Side-chain replacements in a minibinder against Gloeobacter Glr0191

The starting design is an 84-residue minibinder that lays two helices against the Glr0191 protein of Gloeobacter. All structures and outcomes here are computed, and none is measured.

Target: MAYGLHWEWRGFGPLDPAVRERIEALPTAQPGVREETDSYLWTPQCTANVKFRTFGEGSLKFKRPVGVNGPLQLWLEDPREDYRFPVPPEAVRELAAVLGVVLPTANGPVEQATLWQWLQQAEGVRIVEVKKRRTVHTWLGNGMQASVELADILTPQPLQSVGIEGADETDEAANAVVGARDALEVSDTLVALSYLDILRRWTG

Starting design: MSEEILENMIWAAEKMLKKLFEAAEKRRRRGRRRRGRGKERRELRMLRLILLQEIAELRRRFPNNPEAIEFIKKVYRKLRELDR

Modelled complex:
Amino acid sequence: MAYGLHWEWRGFGPLDPAVRERIEALPTAQPGVREETDSYLWTPQCTANVKFRTFGEGSLKFKRPVGVNGPLQLWLEDPREDYRFPVPPEAVRELAAVLGVVLPTANGPVEQATLWQWLQQAEGVRIVEVKKRRTVHTWLGNGMQASVELADILTPQPLQSVGIEGADETDEAANAVVGARDALEVSDTLVALSYLDILRRWTG
Amino acid sequence: MSEEILENMIWAAEKMLKKLFEAAEKRRRRGRRRRGRGKERRELRMLRLILLQEIAELRRRFPNNPEAIEFIKKVYRKLRELDR
């Protein structure tokens, strides 16, 4: 589990079959294809990538972009911002701050269904349900290691995504991400975008 | 409504500032020569980055708001104190 900081490269678009084959040949981190549906919360002014699993057990999670190095983004995940439902009033206030909107004042723990209703009625908030089928692989090269996610996004728009993550914020982790990106040749076929970037396009 | 947004953003940043100082004091009490090495230092870095992100957004949203300006100055002063 990568608490804290990690370097990431992510791209979206149609994936070249040859590139897909290279990724699929990598060792998997777990067997099988995983299907997920996540509700991403977005506003034009949001400062974090915020999501929760639609109508299921899960957490309200914050992933914060805190740095850039060329095509790489540095992301921060603080486990104290991983709020299981029902979430405390402080989580709702933090969410309102991150989205830059007004939400109702919570007087006690807030259930997922209640938060969903508040967000649907909040001015400027877009909820984007992202359905995807994904596999996670391990890239090894030159003594370096990176995580590679291959995803087929079904909604809101059919397309593919590749996400490459390093273990932390070190130069070694950044080099591993670049190494994997180059070895797999993913940047030749995909547009480098974060989820924040693609969500802007989907909601625009 | 923008007044409430400002209040929420300042509240979030103050919460992070408080957490940062509490974590720094806890680390100081334990001594820095321990082989607990990366975890406490990483926590301080994470809290600082969240705080800096929050005040950058506060500056962007409310560039001419006197309360926001004074709060941001306070945060930078506090961060300098912490680095001593």
């Amino acid at each position: 589990m990568a608490y804290g900081l990690h370097w990431e490269w992510r791209g979206f678009g149609p994936l070249d079959p040859a590139v897909r084959e290279r990724i699929e040949a990598l060792p998997t981190a777990q067997p099988g294809v995983r299907e997920e549906t996540d509700s991403y919360l977005w506003t034009p002014q949001c400062t974090a990538n915020v999501k929760f699993r639609t109508f299921g057990e899960g957490s309200l999670k914050f992933k914060r972009p805190v740095g850039v190095n060329g095509p790489l983004q540095l992301w921060l995940e603080d486990p104290r911002e991983d709020y299981r439902f029902p979430v405390p009033p402080e989580a709702v206030r933090e969410l309102a701050a991150v989205l830059g909107v007004v939400l109702p004042t919570a007087n006690g723990p807030v259930e997922q269904a209640t938060l969903w209703q508040w967000l649907q009625q909040a001015e400027g908030v877009r909820i984007v349900e992202v359905k995807k089928r994904r596999t996670v692989h391990t890239w090894l090269g030159n003594g370096m290691q990176a995580s590679v996610e291959l995803a087929d996004i079904l909604t809101p728009q059919p397309l593919q995504s590749v996400g490459i993550e390093g273990a932390d914020e070190t130069d070694e982790a950044a080099n591993a991400v670049v190494g994997a990106r180059d070895a797999l040749e993913v940047s030749d076929t995909l547009v480098a975008l974060s989820y924040l970037d693609i969500l802007r396009r989907w909601t625009g | 409504m923008s007044e409430e947004i400002l209040e929420n953003m300042i509240w979030a940043a103050e919460k992070m500032l408080k957490k940062l100082f509490e974590a720094a004091e806890k680390r100081r009490r334990r001594g820095r020569r321990r082989r607990g090495r990366g975890k406490e230092r990483r926590e301080l870095r994470m809290l600082r980055l969240i705080l800096l992100q929050e005040i950058a957004e506060l500056r962007r949203r409310f560039p001419n708001n006197p309360e926001a300006i004074e709060f941001i100055k306070k945060v930078y002063r506090k961060l300098r104190e912490l680095d001593r």

The binder's first helix lies along the target's Glu90 to Val102 stretch. Its second covers the target's Leu5, Val66 and Leu76, with salt bridges to Arg64, Arg80 and Glu169 around that hydrophobic patch. Replacements always name binder residues, and the starting design is the first running best.

Glu57Asp shortens a second-helix residue resting on the target's Thr47. Taken on its own, it appears to favor predicted binding strongly. Asp57 still touches Thr47, while the binder gains contacts from Arg60 to the target's Gln45 backbone and from Leu47 to its Arg80. The shorter acid may let the helix settle closer. This design becomes the running best.

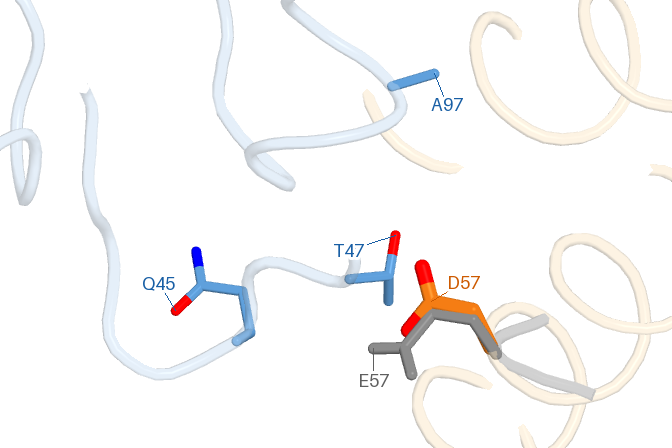
Glu57Asp near the target's Gln45, Thr47 and Ala97, with the old side chain gray, the new one orange and target residues blue. The close-ups each come from a single predicted structure, whose polar contacts are dashed; the text counts only contacts that most of the models share.

Met46Gly removes a second-helix side chain lying on the target's Gly4, Leu5, Leu76 and Asp78. In a word, the prediction is worse. Glycine only grazes the target's Tyr3 and Leu76, and the binder's Leu47, Leu49 and Ile50 lose contacts too. Methionine's long, nonpolar chain probably fills space that glycine leaves empty.

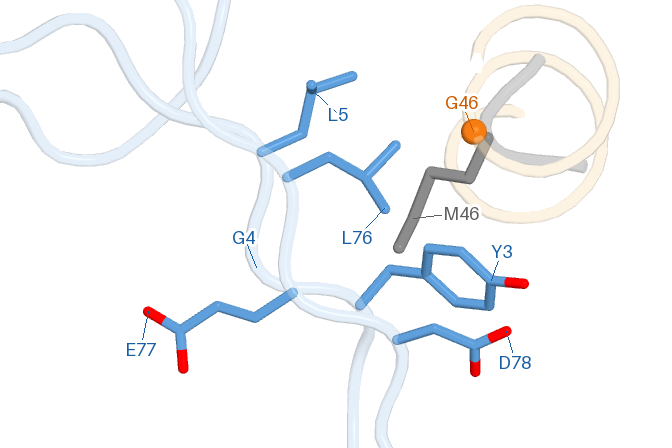
Met46Gly with the target's Gly4, Leu5, Leu76 and Asp78.

Met9Tyr changes a first-helix residue touching the target's Ala97. Of the two designs, the running best is the better predicted binder by far. The variant has no reliable placement on the target, perhaps because a rigid ring cannot fit where flexible methionine does.

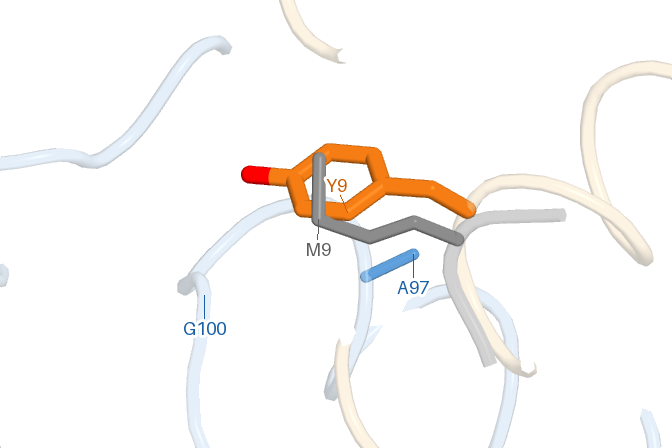
Met9Tyr beside the target's Ala97 and Gly100.

The next design combines Met1Leu, Met9Phe and Arg61Thr. The old residues respectively touch the target's Val102, touch its Ala97, and lie on its Gln45 while hydrogen-bonding to its Gly100 backbone. The modelled interaction loses much of its strength against the running best. No dependable pose emerges. A ring at position 9 is again suspect, but the three effects cannot be separated.

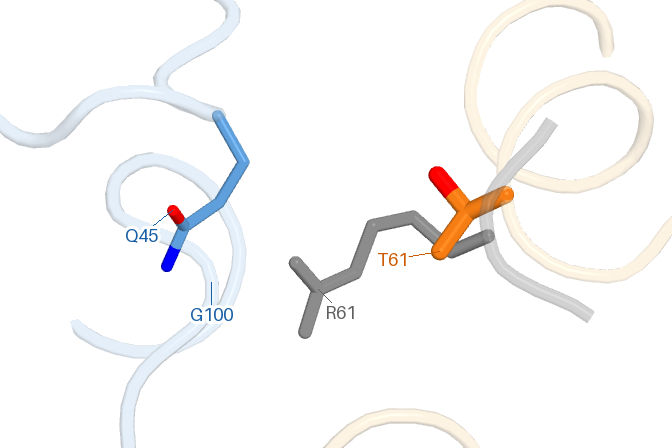
Arg61Thr with the target's Gln45 and Gly100.

Glu4Ile, Asn8Glu and Glu43Asp come together. On the target, Glu4 touches Val102, Asn8 hydrogen-bonds to Arg93, and Glu43 forms a salt bridge with Arg80. This variant is predicted to be sharply affinity-lowering. Its position on the target is uncertain. The acids at 8 and 43 could in principle pair with the arginines, so charge matching alone seems insufficient.

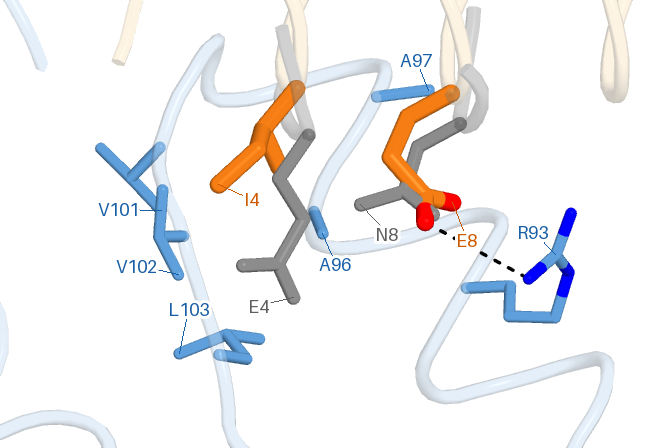
Asn8Glu and Glu4Ile near the target's Arg93, Ala97 and Val102.

Asn8His alters only the residue that lies against the target's Arg93 and hydrogen-bonds to it. By itself, it appears to disfavor predicted binding heavily. No convincing complex forms, suggesting that this site depends on the size and bonding geometry of asparagine's small amide.

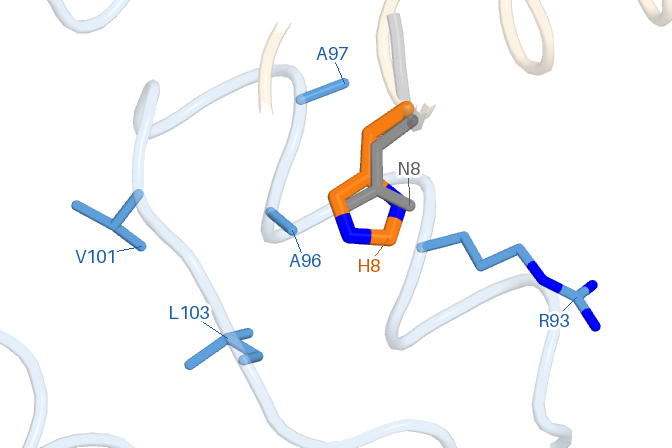
Asn8His with the target's Arg93, Ala96 and Ala97.

Arg42Glu reverses the charge of a second-helix residue paired with the target's Glu169. Summed up briefly, the prediction is much worse. Glu42 finds no lasting partner, and the binder's Arg60 loses its hydrogen bond, though its Arg45 now lies against Glu169. Repulsion between the two acids is a plausible cause.

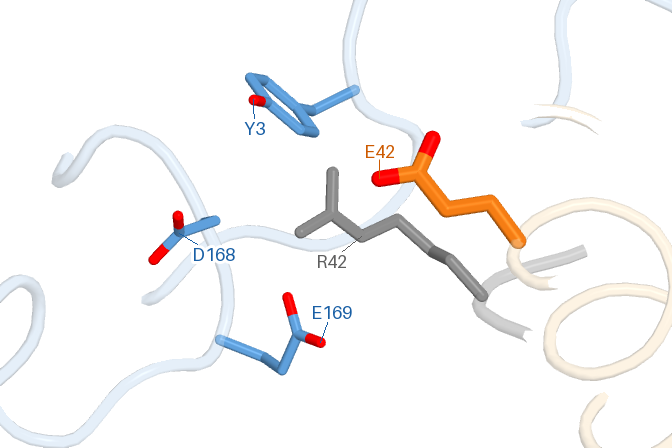
Arg42Glu near the target's Tyr3, Asp168 and Glu169.

Ile5Val, Arg42Phe and Met46Gln share a design. On the target, Ile5 covers Gly100 to Val102, Arg42 pairs with Glu169, and Met46 lies over Leu5, Leu76 and their neighbors. Between this variant and the running best, the prediction greatly prefers the running best. The variant lacks a trustworthy pose. Reduced nonpolar packing and the lost positive charge could each contribute.

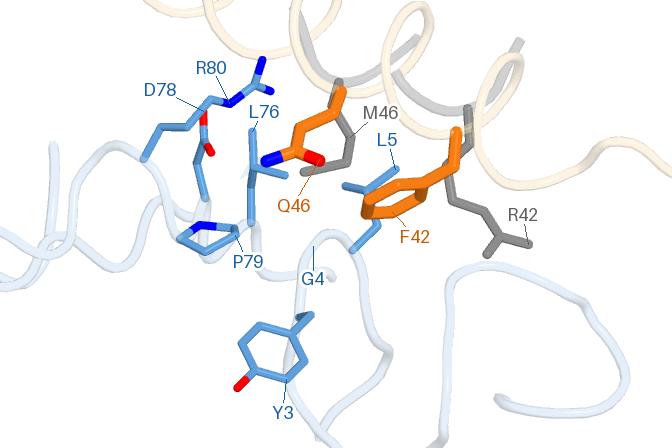
Met46Gln and Arg42Phe with the target's Tyr3, Leu5, Leu76 and Asp78.

Gln53Thr replaces a second-helix residue that hydrogen-bonds to the target's Arg64 and Pro65 backbone. The computed interaction falls far below the strength of the running best. The binder cannot be placed with confidence. Threonine is probably too short to reach these partners, and its branched side chain suits a helix less well.

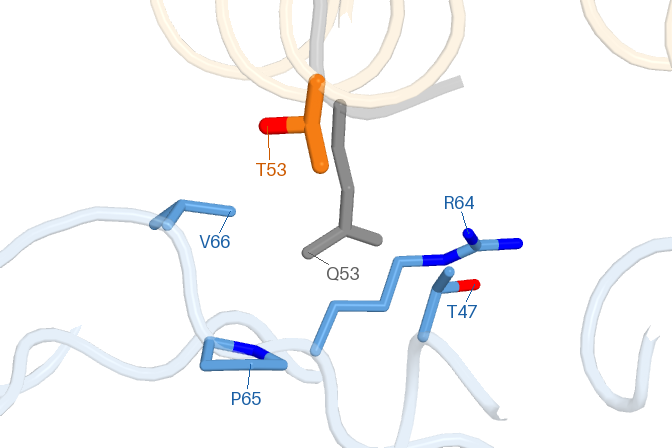
Gln53Thr with the target's Thr47, Arg64, Pro65 and Val66.

Glu4Gln, Arg45Glu and Arg60Ile arrive together. On the target, Glu4 touches Val102, Arg45 touches Leu5 and pairs with Glu169, and Arg60 bonds to the Gln45 backbone. The variant is classed as strongly affinity-lowering in the prediction. No clear binding mode remains. Another acid facing Glu169 may be to blame, although that replacement is not isolated.

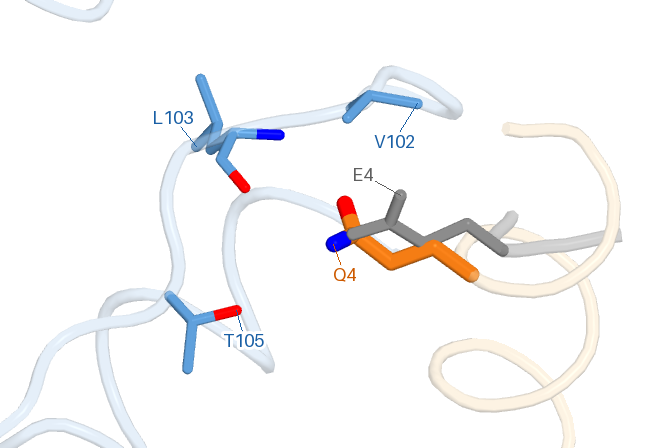
Glu4Gln near the target's Val102, Leu103 and Thr105.

Asp57Tyr puts a ring where aspartate meets the target's Thr47. Taken alone, it appears to disfavor modelled binding markedly. Tyr57 touches the target's Thr47 and Gln45 and bonds to the Gln45 backbone, but the binder's Met1, Leu47 and Ile50 lose contacts. Bulk here may tilt the binder, consistent with aspartate outperforming glutamate.

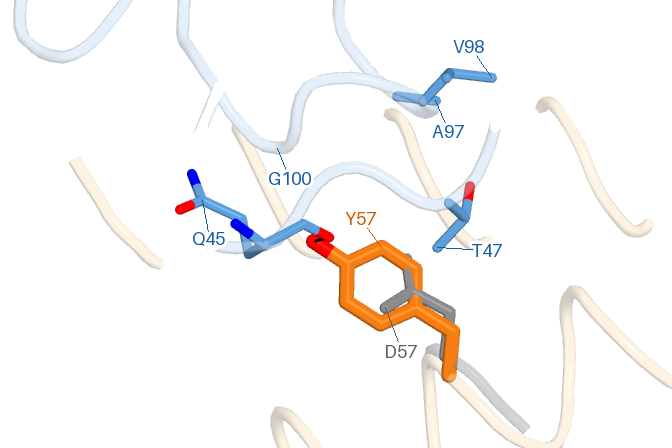
Asp57Tyr with the target's Gln45, Thr47, Ala97 and Val98.

Another design carries Asn8Val, Trp11Gln and Arg61Gln. On the target, Asn8 bonds to Arg93, Trp11 covers Glu90, Arg93 and Glu94, and Arg61 reaches Gln45 and the Gly100 backbone. My short verdict on the prediction is far worse. The model settles on no credible arrangement. Valine's side chain cannot hydrogen-bond and glutamine lacks tryptophan's broad face, but neither can be singled out.

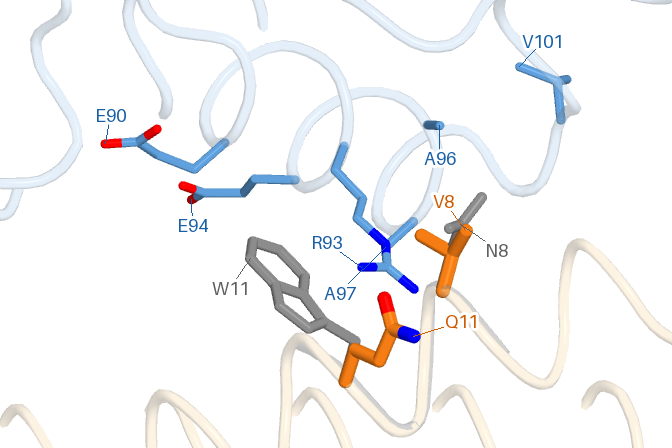
Asn8Val and Trp11Gln, laid onto the earlier design's pose, with the target's Glu90, Arg93, Glu94 and Ala97.

Gln53Tyr replaces the glutamine bonded to the target's Arg64 and Pro65 backbone. Of the two designs, the better predicted binder is the variant. Tyr53 lies against the target's Thr47, Arg64 and Pro65 and hydrogen-bonds to Thr47 and the Ala48 backbone, while the binder's Asp57 leaves Thr47. Tyrosine likely supplies the reach threonine lacks, plus a broad packing surface. It joins Asp57 in the running best.

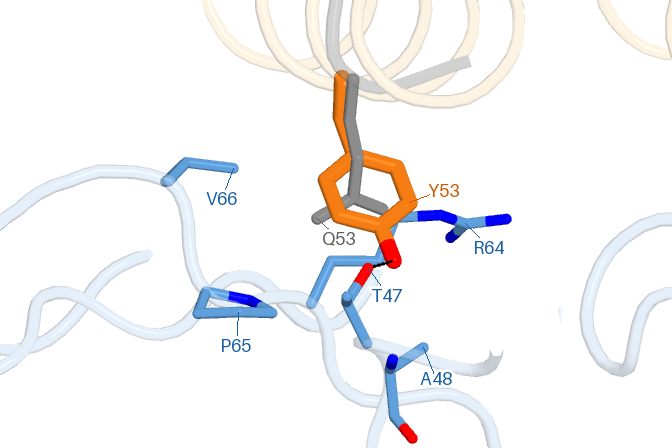
Gln53Tyr with the target's Thr47, Ala48, Arg64 and Pro65.

Lys19Arg, Ile50Leu and Leu51Ala are made together. Lys19, in the first helix, and Leu51 have no persistent target partners, while Ile50 touches the target's Arg64, Leu76 and Asp78. The predicted interaction gains strength over the running best. Arg19 forms a salt bridge with the target's Asp78, despite lying against its like-charged Arg80. Leu50 keeps Arg64 and Leu76, and Ala51 stays out of contact. The binder's Arg42 loses its bridge to Glu169, so that pairing seems dispensable. The new bridge may help, but credit belongs to the set, and all three carry forward.

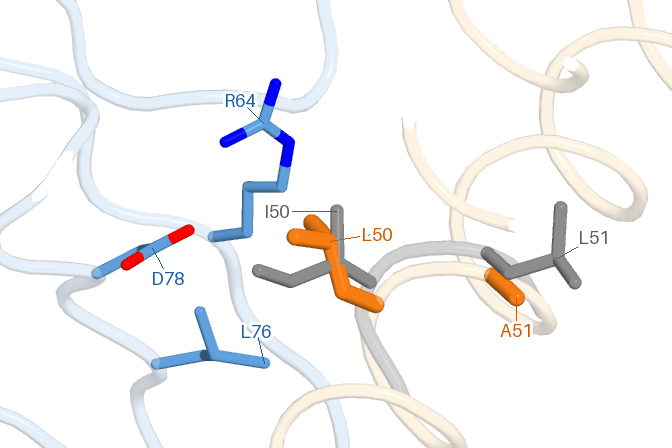
Ile50Leu and Leu51Ala near the target's Arg64, Leu76 and Asp78.

Arg60Ile, now alone, replaces the arginine bonded to the target's Gln45 backbone. The variant is predicted to be affinity-lowering. Ile60 holds no stable contact, probably because it is short and has no side-chain hydrogen-bond donor.

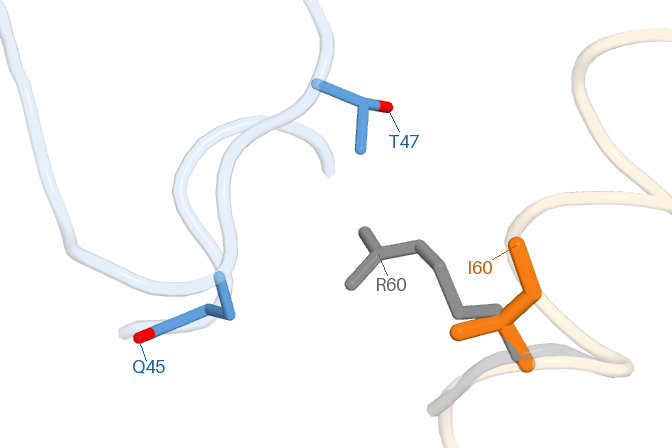
Arg60Ile with the target's Gln45 and Thr47.

Arg59Lys changes a second-helix residue with no regular target contact. On its own, it appears roughly neutral for predicted binding. Lys59 also stays clear of the target and keeps the charge, which likely explains the similarity. The running best stands.

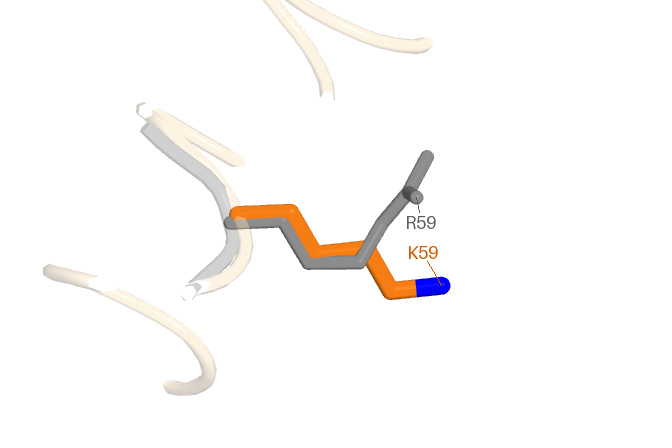
Arg59Lys, with no target residue close enough to draw.

The overall best carries Lys19Arg, Ile50Leu, Leu51Ala, Gln53Tyr and Glu57Asp. It has a confidently modelled interface and is predicted to bind far better than the start.

Final design: MSEEILENMIWAAEKMLKRLFEAAEKRRRRGRRRRGRGKERRELRMLRLLALYEIADLRRRFPNNPEAIEFIKKVYRKLRELDR

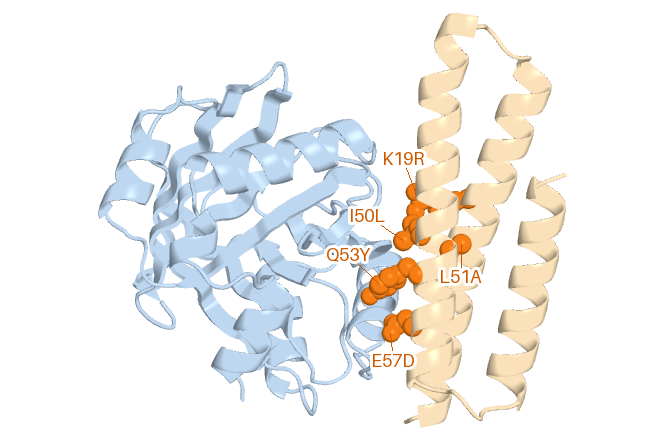
The final complex, with the target pale blue, the binder pale orange and side chains differing from the start as orange spheres.

The predictions favor a nonpolar center, with the binder's Met46, Leu49 and Leu50 covering the target's Leu5, Val66 and Leu76. Beside it, they favor tyrosine at binder position 53 reaching the target's Thr47 and Ala48, a short acid at 57, and arginine at 60 for the target's Gln45 backbone. On the first helix, they favor a small amide at 8 against the target's Arg93 and flexible methionine at 9 against its Ala97.

The best design also keeps the binder's Ile5, Trp11 and Arg61 in contact, and pairs its Arg19, Glu43, Arg45 and Glu54 with the target's Asp78, Arg80, Glu169 and Arg64, respectively, though none of these binder positions is tested alone. The predictions discourage rings at binder positions 8, 9 and 57, glycine at 46, threonine at 53, isoleucine at 60, and an acid at 42 facing the target's Glu169.